A nanobody against a bacterial minor capsid protein

The site on this bacterial minor capsid protein posed a problem of mixed chemistry. On a largely helical surface, acidic side chains sat beside nonpolar ones, and a binder covering the latter risked stripping water from the former. The structures and binding outcomes described here were all computed, with no affinity measurements behind them.

The target sequence: MSINVSPTDILNTVARSLVATEKFANIEEALKQMALAAVRNKIAYYRRRIRTLERKYATDFNTFTTRLQGRATPTEEDDWLAWRSAQSMEADWRKVYQDLLNGGNR

The starting nanobody: QLQLVESGGGLVQAGGSMRLSCAASGSIAGRLMGWHRQAPGKQRELVAAIARNGIFYDDSVKGRFTISRDNTKNTVYLQMNSLKVEDTAVYYCARFYFGSSKPSFYWGQGTQVTVSS

The predicted pose of the binder on its target:
């Protein structure tokens, strides 16, 4: 049996359950809290990737970049790009988090 | 001195596709290379980068652009799909160079991409 359930129907079902069981005031607040939790998980993921690189090189990104000084190995260039990319992704998700907290138009 | 020559730009309708090429005068195998773009009146911005084992895309092009490299031809490519009018810019190939607390770049001369509605 195939069930064609829209993404909105799925979200509303979960939100209604959260209202009923978690004592949120309404579906809007339940959906907001679901979204905030997902965004926090993304932020945490990219922070873990950054901390792994900080530990690998025992420094921060700016100092790591300075150390390369025209002598970067391919491994260091890989790690530089991964580190910069993770910083960019963390910043993007933090902006989403702040937008959700500020209660814009969702 | 490394020289980079971009090609493949031109006029394309929105929704269309285009492939840019960047021919390097020397080996780029395993090295960090990128594509940047500069729209009129704006700063040059990083669009995509490729390292030995990693790739970065700016959020504005994720899922639409693909960077790749052919080491035997010393060439970096940018495949651009689902083009939008806001993708209109001069596109520059770059070799990343780390000579200070910020990356510096060796630039090509650029190739114009114009996306019409």

Residues were numbered sequentially along each chain, not by an antibody convention. Each design was built on the incumbent, the best so far, and compared with it.

The first design combined R52K in CDR2 with K102G in CDR3, and predicted binding was far weaker. The binder's Arg52 had rested against target Pro74, hydrogen-bonded to Thr75 and formed a salt bridge with Asp78, while its Lys102 only grazed target Thr65. No reliable pose emerged to show which mutation was responsible.

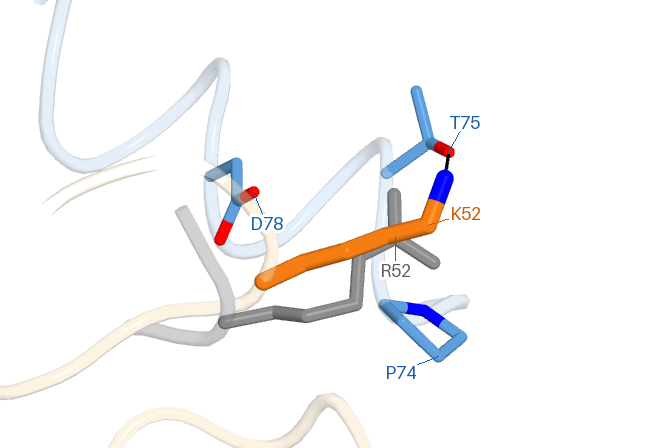
R52K beside target Pro74, Thr75 and Asp78, with the old side chain gray, the new one orange and the target blue. Only one of the repeated predictions is pictured each time, with dashes for its possible hydrogen bonds; the text follows the consensus of the predictions, so the two can differ.

K102G alone was favored by the calculation and became the incumbent. Glycine, like lysine, hardly reached target Thr65, so the contacts did not explain the gain. The result did implicate R52K in the preceding loss.

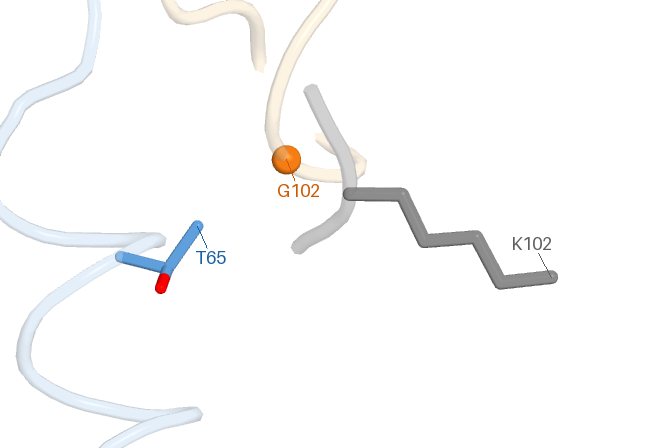
K102G near target Thr65.

With R52K and N53S in CDR2, predicted binding was weaker. Ser53 preserved the asparagine's hydrogen bonds to target Asp78, but Lys52 kept only the contact with target Pro74, and the binder's Leu32 and Ala49 lost some packing. Lysine retained arginine's charge, but apparently not its fit.

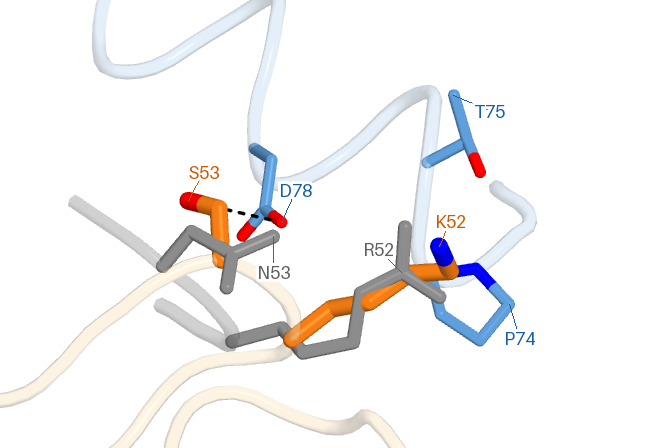
R52K and N53S with target Pro74, Thr75 and Asp78.

Pairing R52E with F98Y in CDR3 had a large negative predicted effect and left no trustworthy pose. Glutamate may have been repelled by target Asp78. Tyrosine added a hydroxyl to a ring that had nestled among target Thr65, Leu68, Ala72 and Trp80, so either mutation could have contributed.

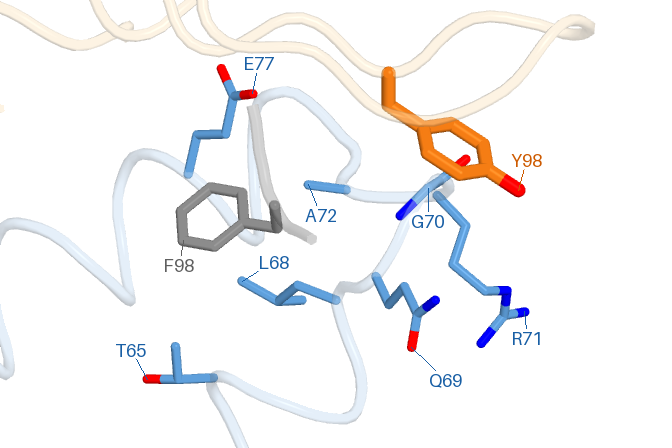
F98Y laid onto the incumbent's pose, near target Thr65, Leu68 and Ala72.

G30P in CDR1 and F56Y in CDR2 left predicted binding about the same and were not kept. Pro30 gained a contact with target Pro74 as the binder's Arg31 lost one. Tyr56 lay against target Leu81 and Ser85 just as phenylalanine had, suggesting that the hydroxyl added little.

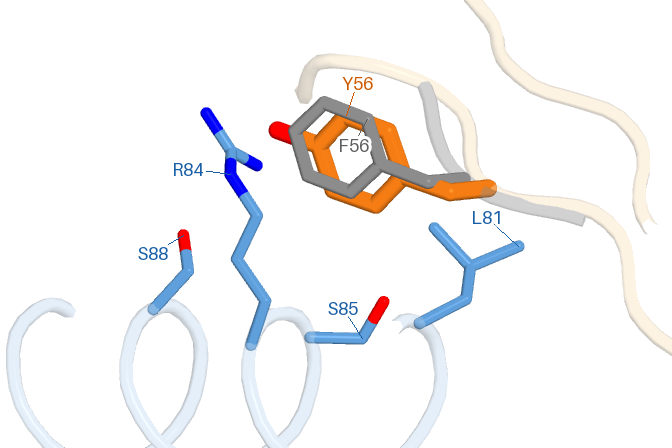
F56Y with target Leu81, Arg84, Ser85 and Ser88.

The design carrying L32N in CDR1 and F96I in CDR3 was expected to be a weaker binder. Leu32 had covered target Glu77, Trp80 and Leu81; asparagine hydrogen-bonded to Glu77 and Asp78 but packed only against Leu81. Ile96 kept the contact with target Trp80 and added Leu81. The pose shifted, bringing binder Asp59 to target Lys42 and Tyr46, but breaking binder Arg31's salt bridge to Glu77 and placing binder Asp58 near target Asp92. The new polar contacts apparently did not repay these costs.

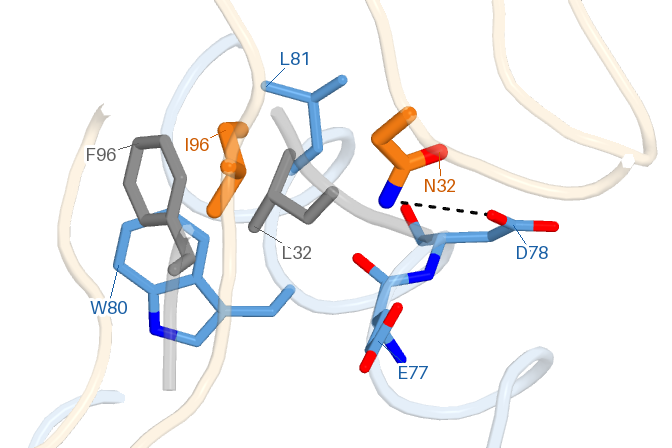
L32N and F96I with target Glu77, Asp78, Trp80 and Leu81.

N53S by itself was strongly disfavored by the calculation, with no dependable pose. The binder's Asn53 had hydrogen-bonded to target Asp78 through both backbone and side chain. Serine had made those same bonds alongside R52K, so the contacts did not explain why it fared worse alone.

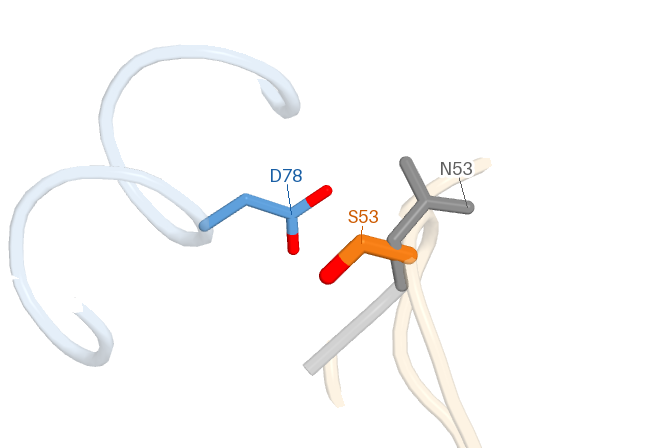
N53S beside target Asp78.

R52N with P103L in CDR3 made no appreciable difference to predicted binding, and the incumbent stood. Leu103 met target Trp80 as proline had. Asn52 held only the backbone hydrogen bond to target Asp78, which suggested that the salt bridge was dispensable, unless the leucine compensated for it.

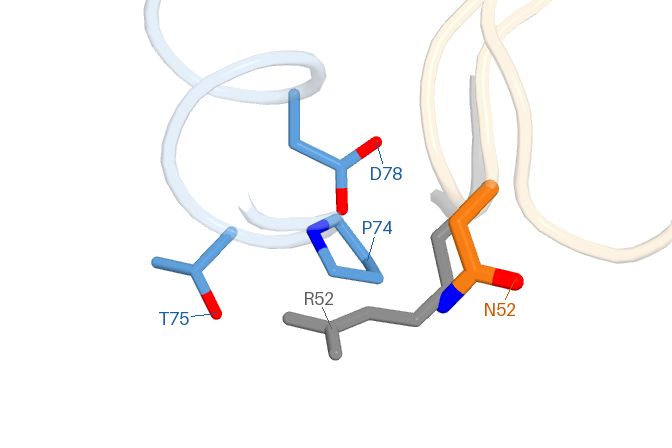
R52N with target Pro74, Thr75 and Asp78.

For L32V with F98D, predicted binding was much weaker, and the binder could not be placed with confidence. Valine shortened a side chain that had spanned target Glu77, Trp80 and Leu81. Aspartate put a charge where a ring had met target Leu68 and Trp80, plausibly a costly place to shed water, though the two effects were not separated.

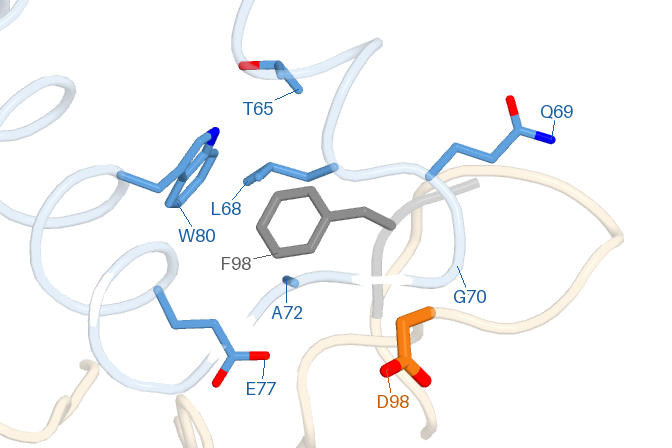
F98D laid onto the incumbent's pose, near target Leu68, Glu77 and Trp80.

Combining R52K with S100A in CDR3 was heavily disfavored by the calculation and gave no reliable pose. The binder's Ser100 had merely brushed target Gln69. Suspicion therefore fell on Lys52, which had now appeared in three designs with weaker predicted binding.

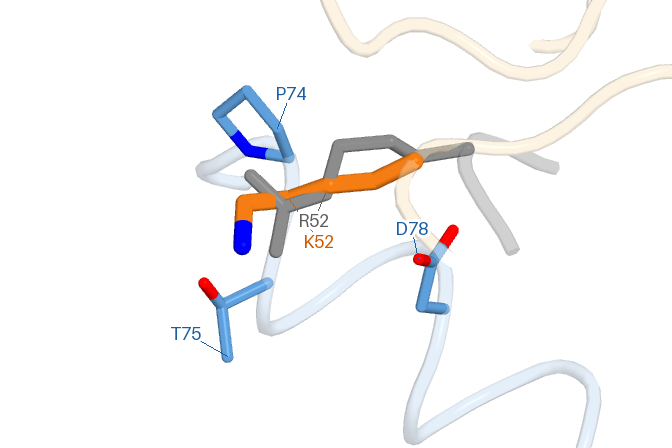
R52K near target Pro74, Thr75 and Asp78.

The predicted effect of S100R was neutral, and it was not carried forward. Arginine, like serine, scarcely touched target Gln69, as might be expected at the rim of an interface.

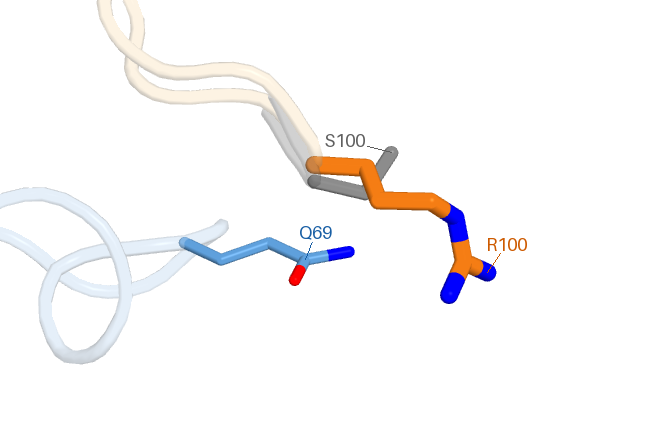
S100R near target Gln69.

A49W in CDR2 together with F98P gave stronger predicted binding and a new incumbent. Trp49 reached target Trp80 as well as Leu81, which alanine already touched. Pro98 gave up target Thr65 and Ala72 but retained Leu68, Trp80 and the backbone hydrogen bond to Gly70. Elsewhere, binder Tyr97 settled against Gly70 and binder Phe56 reached target Ser88, while binder Pro103 left Trp80. Proline may have stiffened CDR3 in a useful shape, but this design could not divide the credit.

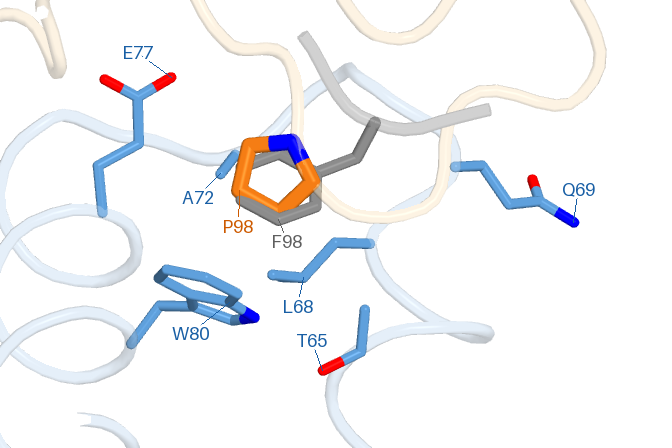
F98P with target Thr65, Leu68, Ala72 and Trp80.

P98L was expected to make a far weaker binder, and no credible pose was found. Since both phenylalanine and proline had served here, nonpolar character alone seemed insufficient. Branched leucine may have fitted poorly by target Leu68 and Trp80, or unsettled the backbone bond to Gly70.

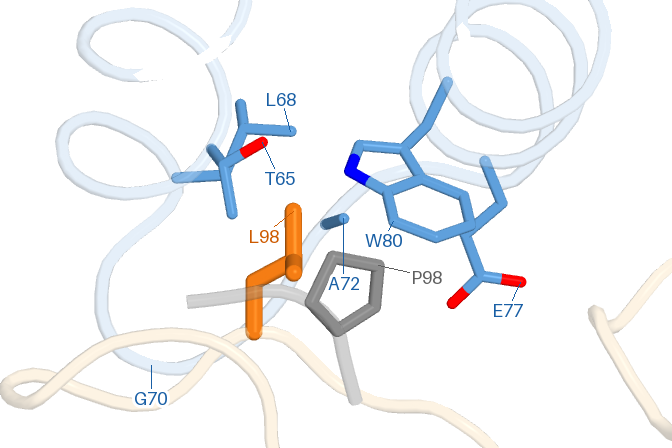
P98L with target Leu68, Gly70 and Trp80.

F56I with G99S in CDR3 also had a strongly negative predicted effect. Ile56 kept target Leu81 and Ser85 but lost Ser88, and Ser99, like glycine, made only glancing contact. Although binder Arg52 gained a salt bridge to target Asp78, the binder lost Gly54's hydrogen bond to that residue, Ala51's contact with Leu81 and Pro98's with Trp80. Either isoleucine's branching near the backbone or the loss of a flexible glycine could have disturbed the loops.

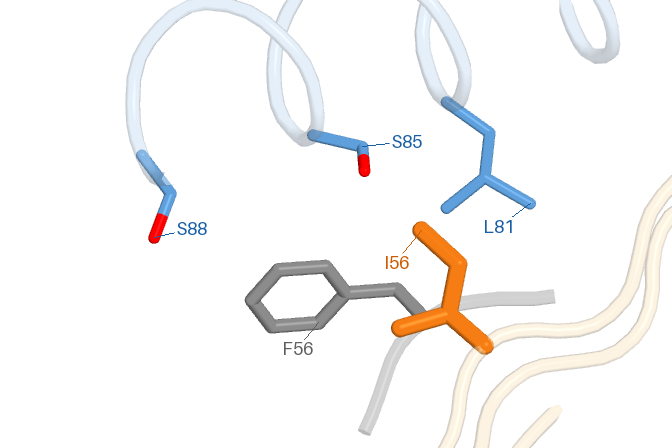
F56I with target Leu81, Ser85 and Ser88.

After F56L, predicted binding was essentially unchanged, and Phe56 stayed. Leucine also held target Leu81 and Ser85 while losing Ser88. Neither the missing ring nor that lost contact, then, seemed to account for the previous result.

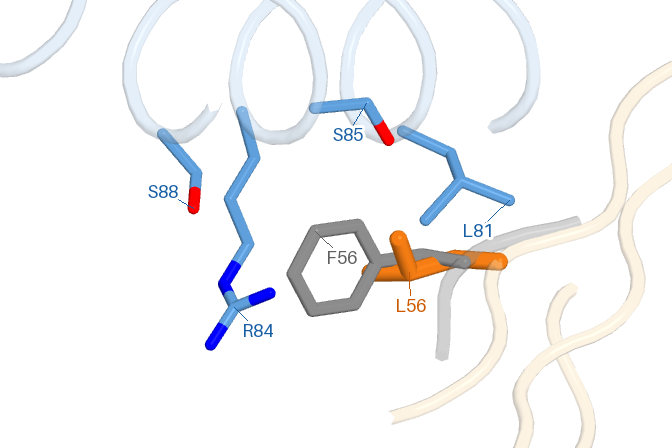
F56L with target Leu81, Arg84, Ser85 and Ser88.

W49A with G54A, both in CDR2, was favored by the calculation and replaced the incumbent. Back at alanine, position 49 touched only target Leu81. Ala54 kept glycine's backbone hydrogen bond to target Asp78 and added packing against Asp78, Leu81 and Ala82, while binder Ile55 gained a backbone hydrogen bond to target Ser85. The new methyl group plausibly filled a small gap, although neither mutation was tested alone.

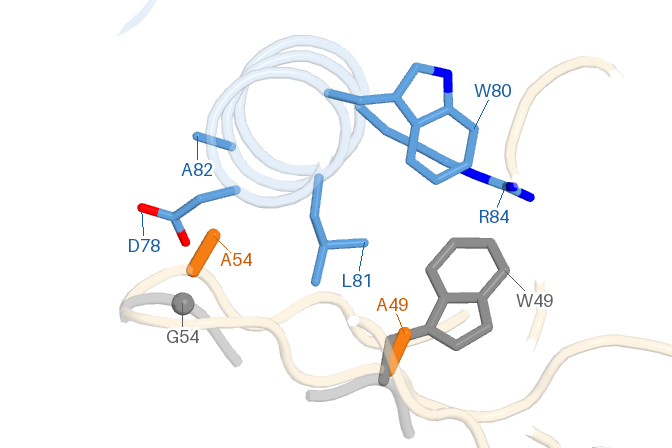
G54A and W49A with target Asp78, Trp80, Leu81 and Ala82.

That design was the best overall, with predicted binding far stronger than at the start and a confidently modelled interface. It differed from the starting nanobody by G54A, F98P and K102G.

Its sequence: QLQLVESGGGLVQAGGSMRLSCAASGSIAGRLMGWHRQAPGKQRELVAAIARNAIFYDDSVKGRFTISRDNTKNTVYLQMNSLKVEDTAVYYCARFYPGSSGPSFYWGQGTQVTVSS

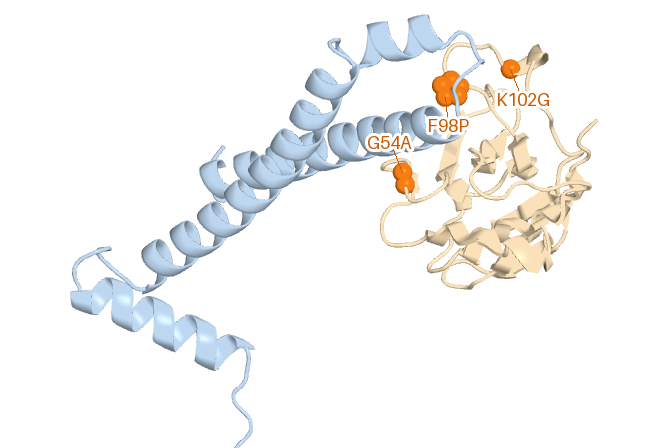
The final complex, with the target pale blue, the binder pale orange and side chains that differ from the start as orange spheres.

Taken together, the predictions favored a binder that covered target Trp80 and Leu81 with nonpolar side chains and gave the neighboring acids polar partners. On the binder, Leu32, Phe96 and Pro98 covered Trp80, while Leu81 was met by Leu32, small alanines at 49, 51 and 54, and a larger side chain at 56, where phenylalanine and leucine did similarly well. Binder Arg31 and Arg95 paired with target Glu77, and the backbone of positions 52 to 54 hydrogen-bonded to target Asp78, with Arg52 and Asn53 retained. In CDR3, the calculation favored glycine at 102 and designs that kept position 98 bonded to the backbone of target Gly70.

The predictions argued directly against serine at 53 and leucine at 98, and repeatedly against lysine at 52. With less certainty, because the mutations came in pairs, they also argued against acids at 52 or 98, smaller or polar replacements for Leu32, isoleucine at 56 or 96, and serine at 99.